# Nanobody design against an archaeal short-chain dehydrogenase

The target was a sequence from an archaeal short-chain dehydrogenase, possibly only part of the protein, and the binder was a 124-residue nanobody. All structures here were modeled, so every effect on binding is a prediction rather than a measurement.

Target: MKDKVCIVTGSNSGIGNETALALSNLGAKVVMVVRNKERGEKALSEIIKKTGNHNAVLMICDLSSFNSIRR

Starting nanobody: QVQLQESGGGLVQAGGSLRLSCATSTHILSLKAVAWFRQAPGKEREFVAVLLPNFGITDYANSVKNRFTISRDNAKNTVYLQMNSLKPEDTAVYYCAASNSNIVTPYRESYANWGQGTQVTVSS

Predicted structure:
């Protein structure tokens, strides 16, 4: 799982937050995609604190425009 | 710290295409986000597109989806904005911006480093 890129939508919700936490503990590069900045920032801070995985990134955007891993 | 320089702007007819370049003074992979913004006369600077280099992830403003593509060449430390099907409302100064924050937003306040801009003019 280390160095795998994982995109978690709705990650400032309970189910999405748990998924982001689990993947971060496995060493994945996690991008949390959310619409609400304040809730997303809190979730990101908690994940970094609980896992030590500073590669986690929060992205504030409209989910309809999102392109995962593609270039 | 990081220096950004845009190029490739110019005059183009509606329906045409143009590619902007943003040269970075550091490796692109050292940046958490590289984005394009634009500012039309009398308007605020608005988000266009973003690339997260270490994730290979992109996002776009709704007004440019399916017409604009952000990409990069890591060997050249350059980020690109391919603009197709251009419209007069795309006329603006286009700015490249970079951030090392773990929080990536479509808001200009999230970006610490900016280029000087390149003018794009789309004639009808």
């Amino acid at each position: 799982m280390k160095d795998k890129v994982c995109i978690v939508t709705g990650s400032n919700s309970g189910i999405g937050n748990e998924t982001a936490l689990a993947l971060s503990n496995l060493g994945a590069k996690v991008v949390m995609v959310v619409r609400n900045k304040e809730r997303g920032e809190k979730a990101l801070s908690e994940i970094i604190k609980k896992t030590g995985n500073h590669n986690a990134v929060l992205m504030i955007c409209d989910l309809s425009s999102f392109n995962s891993i593609r270039r | 710290q990081v220096q950004l320089q845009e190029s490739g702007g110019g005059l183009v007819q509606a329906g045409g295409s143009l590619r902007l370049s943003c040269a970075t003074s550091t490796h692109i992979l050292s940046l958490k986000a590289v984005a394009w913004f634009r500012q039309a006369p009398g308007k605020e600077r608005e988000f266009v597109a973003v690339l997260l280099p270490n994730f290979g992830i992109t996002d776009y403003a709704n007004s440019v989806k399916n017409r604009f593509t952000i990409s990069r060449d890591n060997a050249k430390n350059t980020v690109y904005l391919q603009m197709n099907s251009l419209k007069p409302e795309d006329t603006a100064v286009y700015y490249c911006a970079a951030s090392n924050s773990n929080i990536v937003t479509p808001y200009r306040e999230s970006y610490a480093n900016w280029g000087q801009g390149t003018q794009v003019t789309v004639s009808s």

The site centered on the target strands carrying Val5 and Ile7, Lys29 to Val31, and Ala56 to Ile60, with neighboring loops, a helix and the segment from Ser65 to Arg71. Numbering runs sequentially along each chain, not by an antibody scheme. Every swap was in the binder, made on the best design so far.

## The CDR2 and CDR3 loops

The predicted affinity of the N102G/P106N mutant, set against the starting design, came out behind. Both swaps probably loosened CDR3, but neither design could be placed reliably on the target, so contacts offered no explanation.

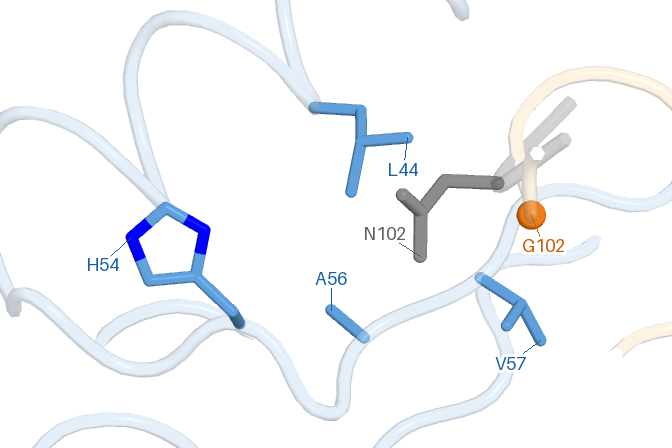
N102G near target Leu44, His54 and Val57, with the old side chain gray, the new one orange and target residues blue. The close-ups each come from a single predicted structure, whose polar contacts are dashed; the text counts only contacts that most of the models share.

Given I57M, D59S and T105L, the model expected diminished binding. These swaps removed a charge from CDR2 and added a greasy side chain to CDR3, and the binding mode remained uncertain.

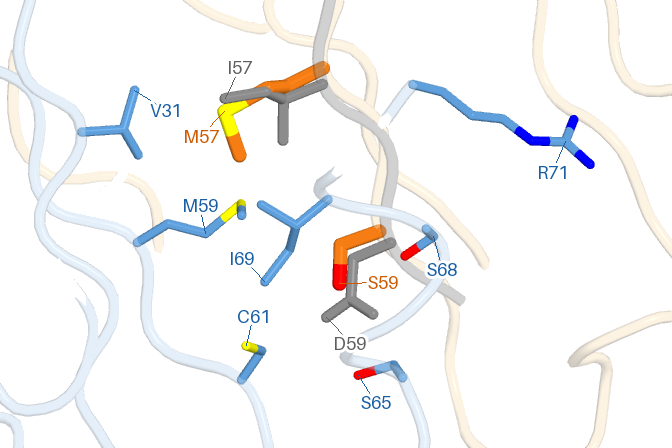
I57M and D59S near target Val31, Met59 and Ile69.

For the L52F/T58I mutant, modeled affinity declined. Extra hydrophobic bulk in CDR2 produced no dependable fit to the target.

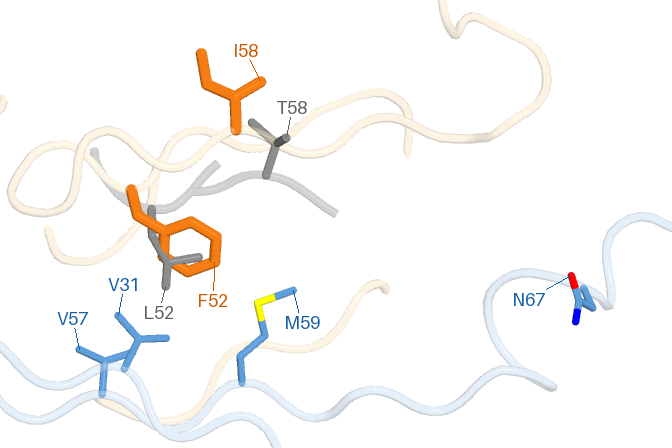
L52F and T58I near target Val31, Val57 and Met59.

Predicted affinity for the L52T/P106V mutant went down. With a smaller, more polar residue at 52 and no proline at 106, the binder still had no settled position.

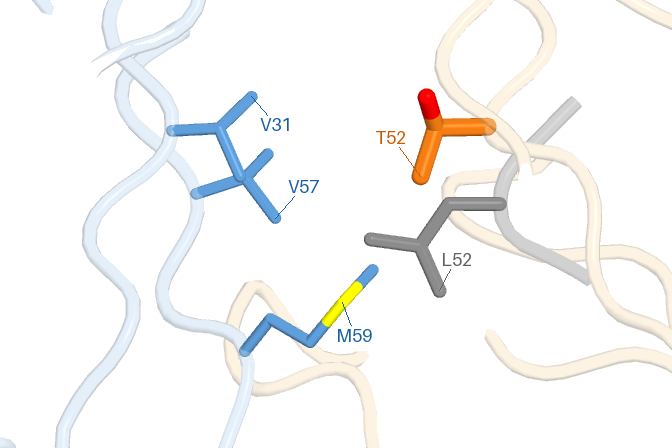
L52T near target Val31, Val57 and Met59.

With F55R and I57V swapped in, the nanobody ended up a stronger predicted binder. It now had a defined pose. Binder Arg55 lay against target Val5, Val31 and Val57 and hydrogen-bonded to the backbone of target Asn55, while binder Val57 met target Ile7 and Met59. Arginine can cover a hydrophobic surface with its stem and donate hydrogen bonds from its tip, which phenylalanine cannot do. That may have helped, though neither swap was tested alone. Both were carried forward.

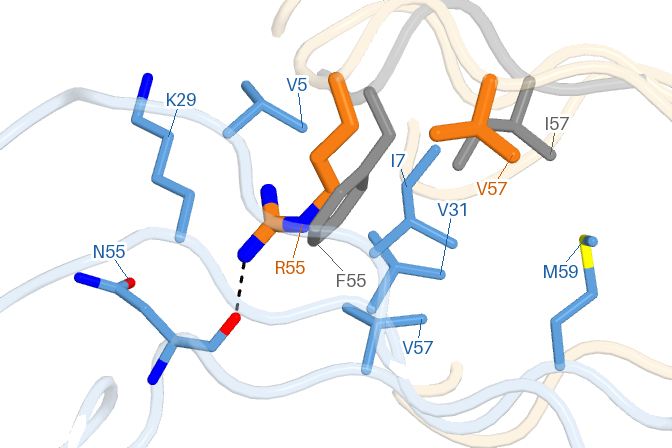
F55R and I57V near target Val5, Ile7, Val31, Asn55 and Met59.

## The surface around target Met59 and Ile60

The computed affinity of the V57I/P106V mutant came out far behind the best design so far. Binder Val57 had rested on target Ile7 and Met59, and binder Pro106 on target Ile60. The mutant could no longer be placed reliably, perhaps because of crowding at 57 or a less rigid CDR3.

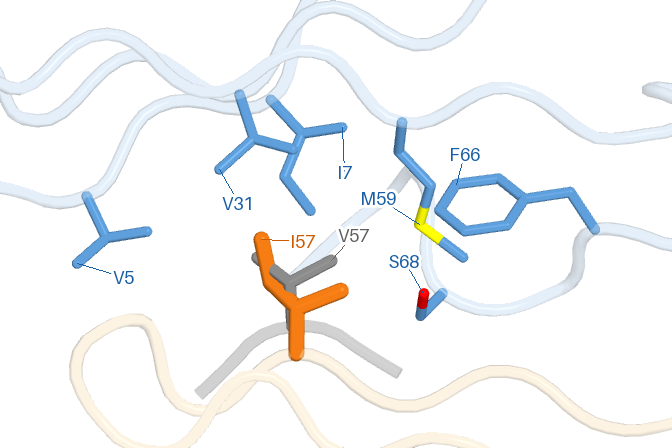
V57I near target Val5, Ile7 and Met59.

Given D59E and V104T, the model expected greatly diminished binding. Binder Asp59 and Val104 had both touched target Met59, and the Val104 backbone had hydrogen-bonded to target Leu58 and Ile60. The pose became uncertain. Threonine keeps valine's shape but adds a hydroxyl, plausibly a poor match for methionine, although the longer acid at 59 could also have mattered.

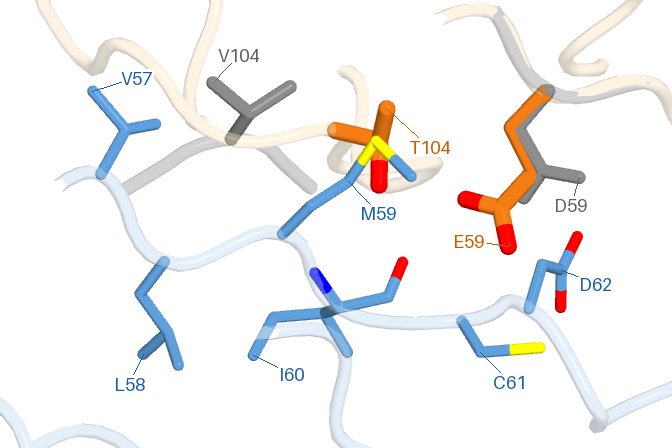
V104T and D59E, overlaid on the earlier design's pose, near target Leu58, Met59 and Ile60.

For the K32Y/T105I mutant, predicted affinity declined steeply. Binder Lys32, in CDR1, had leaned on target Val57, and binder Thr105 on target Ile60. Greasier replacements might seem to suit such partners, but no clear pose survived, so shape may have mattered more.

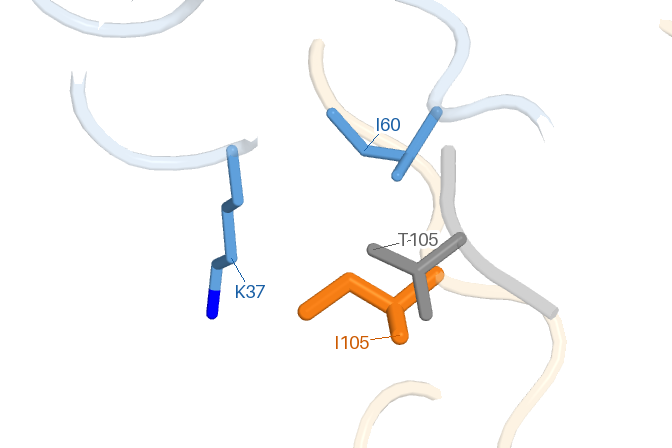
T105I, overlaid on the earlier design's pose, near target Lys37 and Ile60.

Predicted affinity for the T105I/P106K mutant went far down. Both original residues had sat against target Ile60, and the mutant had no stable placement. A flexible, charged lysine may have been a poor substitute for the proline ring, but its effect could not be separated from that of T105I.

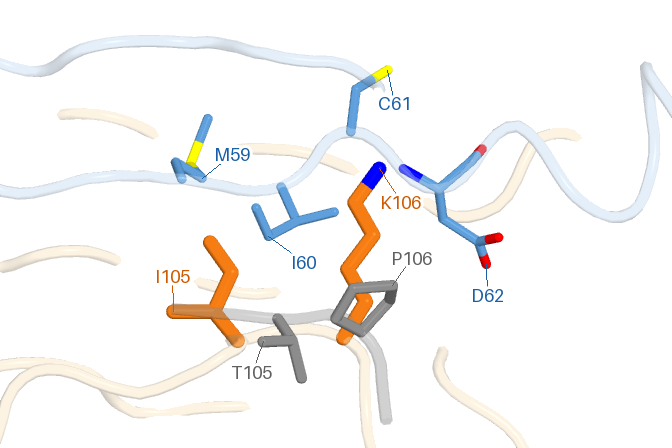
T105I and P106K, overlaid on the earlier design's pose, near target Met59, Ile60 and Asp62.

With L52F, T58I and P106V swapped in, the nanobody ended up a much weaker predicted binder. Binder Leu52 had nestled against target Val31 and Met59, Thr58 had grazed target Met59, and Pro106 had met target Ile60. All the replacements were hydrophobic, yet the binding mode dissolved, again suggesting that hydrophobicity alone was not enough.

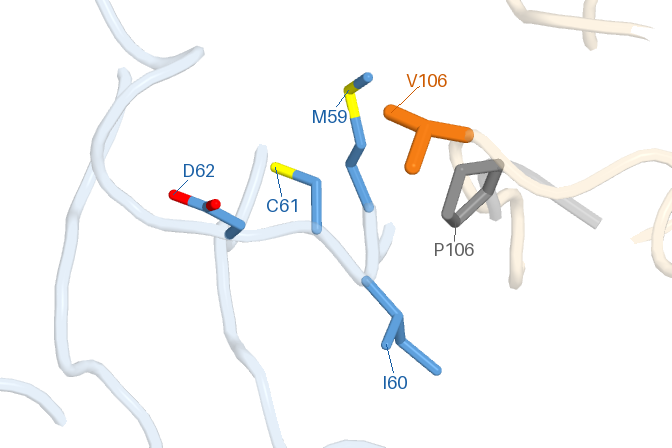
P106V near target Met59, Ile60, Cys61 and Asp62.

The modeled affinity of the L52W/N54G/P106I mutant came out far behind. Besides the contacts of binder Leu52 and Pro106, these swaps affected a hydrogen bond from binder Asn54 to target Lys29. No trustworthy pose remained. Tryptophan may have been too large for leucine's space, but no single swap could be blamed.

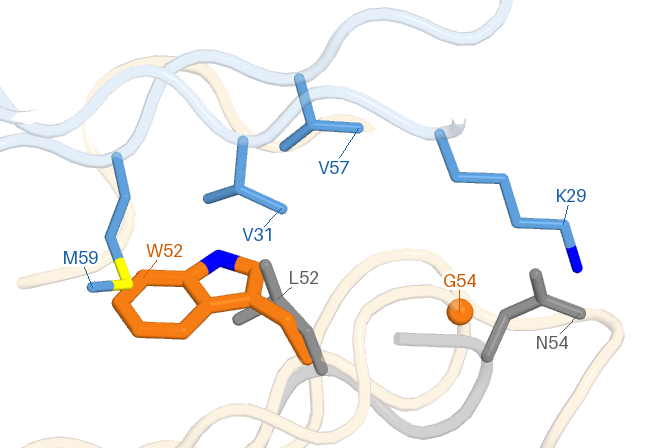
L52W and N54G, overlaid on the earlier design's pose, near target Lys29, Val31 and Met59.

## CDR3 along the target strand

Given N102L and V104I, the model expected greatly improved binding. Binder position 102 kept its backbone hydrogen bond to target Leu58, and the new leucine also reached target His54. Binder Ile104 kept valine's backbone bonds to target Leu58 and Ile60 and its contact with Met59, and added target Val57. Binder Arg55 also gained a hydrogen bond to the backbone of target Val30. The pair seemed to add nonpolar contact while preserving a sheet-like backbone pairing, and both swaps were carried forward.

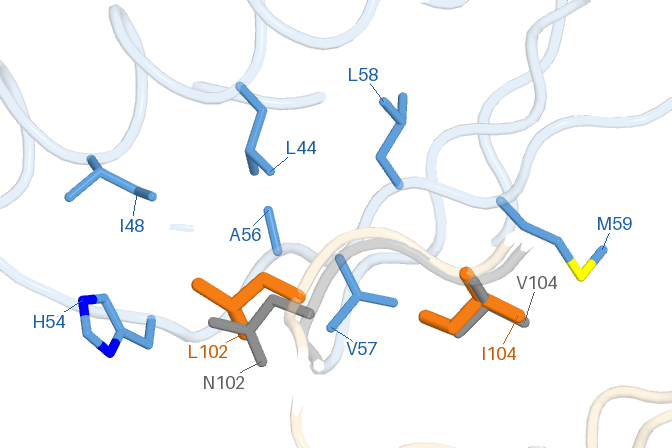
V104I and N102L near target His54, Val57, Leu58 and Met59.

For the L102T/I104S/Y107F mutant, computed affinity declined sharply. Small polar residues replaced the binder side chains that had covered target His54, Val57 and Met59, and the pose became indefinite. Losing that cover was the likelier cause, since binder Tyr107 had made no lasting contact, though an indirect effect remained possible.

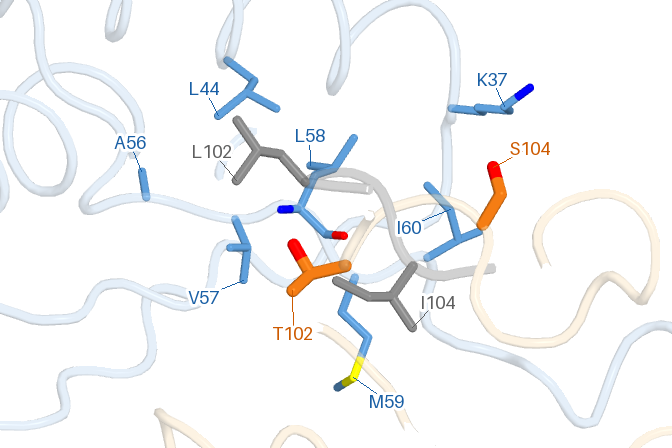
L102T and I104S, overlaid on the earlier design's pose, near target Val57, Leu58 and Met59.

Predicted affinity for the I103R/I104E mutant went far down. Binder Ile103 had lain against target Glu41 and Leu58. Arginine might in principle pair with Glu41, but the model found no dependable arrangement. Putting charges on either side of the paired strand, next to target Leu58 and Met59, was probably costly.

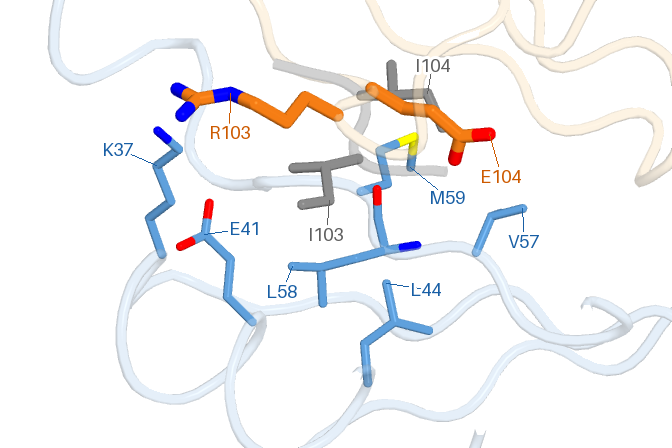
I104E and I103R, overlaid on the earlier design's pose, near target Glu41, Leu58 and Met59.

## CDR2 and the later part of CDR3

With N54G and D59S swapped in, the nanobody ended up a far weaker predicted binder. Binder Asn54 had hydrogen-bonded to target Lys29, while binder Asp59 had only brushed target Met59 and Cys61. The mutant could not be positioned with confidence, and these modest contacts did not readily explain so large a drop.

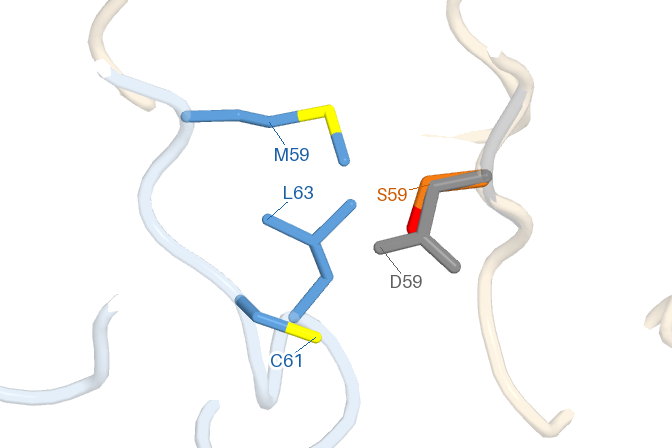
D59S, overlaid on the earlier design's pose, near target Met59, Cys61 and Leu63.

The predicted affinity of the I104Y/Y107F mutant came out far behind, with no clear pose. Binder Ile104 had fitted against target Val57 and Met59, whereas Tyr107 had no regular partner. A large aromatic ring at 104 may have disturbed the backbone pairing, though Y107F could have contributed.

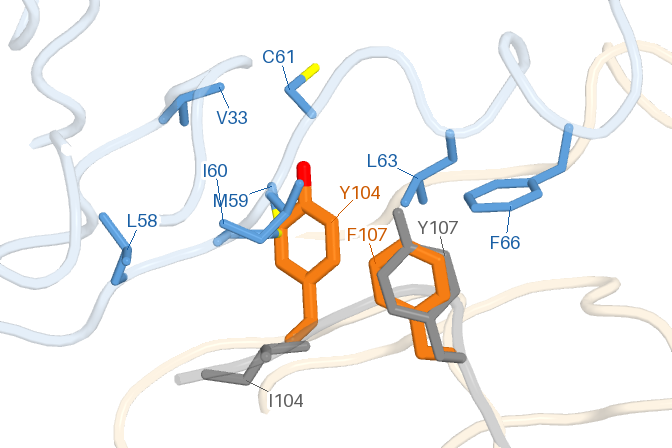
I104Y and Y107F, overlaid on the earlier design's pose, near target Leu58, Met59 and Ile60.

Given N54G, D59S and Y107D, the model expected improved binding. Binder Gly54 now hydrogen-bonded to target Lys29 through its backbone, and Ser59 lightly touched target Met59, Asn67, Ser68 and Ile69. Binder Thr58 gained a backbone hydrogen bond with target Arg70, while binder Val57 lost contact with target Met59. The same CDR2 swaps had fared badly without Y107D, so that swap made the difference in this background. Binder Asp107 had no persistent target contact, however, leaving the reason unexplained. All three swaps were kept.

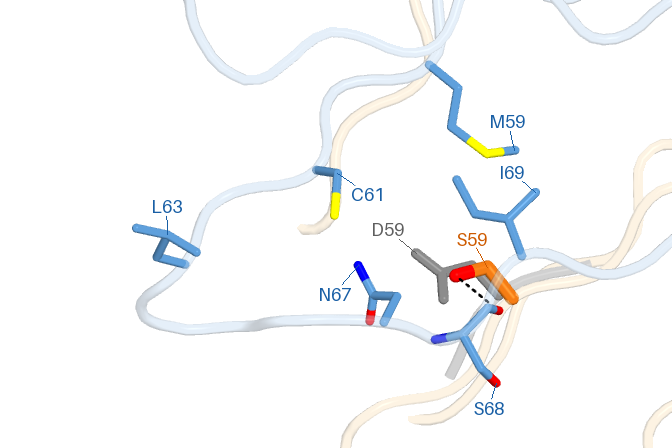
D59S near target Met59, Asn67, Ser68 and Ile69.

## The whole interface

The best design overall carried N54G, F55R, I57V, D59S, N102L, V104I and Y107D. Its predicted binding was far better than the starting design's, and its interface was modeled with moderate confidence.

Final nanobody: QVQLQESGGGLVQAGGSLRLSCATSTHILSLKAVAWFRQAPGKEREFVAVLLPGRGVTSYANSVKNRFTISRDNAKNTVYLQMNSLKPEDTAVYYCAASNSLIITPDRESYANWGQGTQVTVSS

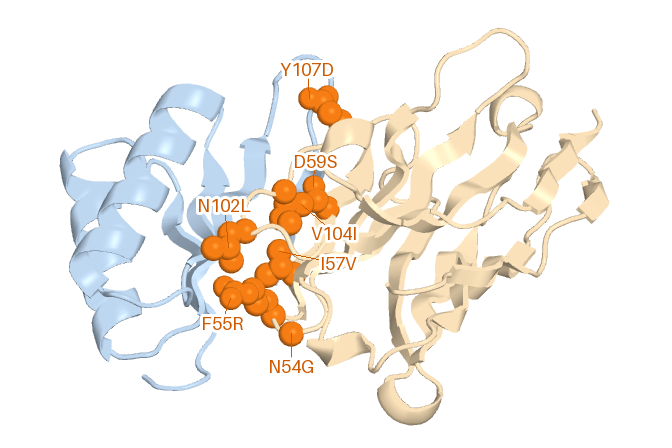
The final complex, with the target pale blue, the binder pale orange and side chains that differ from the start as orange spheres.

The predictions favored a CDR3 that paired with the target strand, the backbones of binder Leu102 and Ile104 bonding to target Leu58 and Ile60. Medium-sized aliphatic side chains suited this stretch: Leu102 by target His54, Ile103 by target Glu41 and Leu58, and isoleucine at 104. Binder Thr105 rested on target Ile60, and Pro106 ended up against target Ser65.

In CDR2, the predictions favored arginine at 55, spanning target Val5, Lys29, Val31 and Val57 and bonding to the backbones of target Val30 and Asn55. Compact hydrophobic residues flanked it, with binder Leu52 on target Met59 and binder Val57 on target Ile7. Binder Lys32 also touched target Val57, while binder Thr58, Ala61 and Asn62 added hydrogen bonds to target Arg70, Asn67 and Phe66, respectively. Binder Gly54 and Ser59 were favored together only alongside Asp107.

The predictions disfavored mutants with polar, charged or aromatic residues at binder position 104, aromatics at 52, or replacements for Thr105 or Pro106. Because these swaps always came with others, they are combinations to avoid more than rules for single positions.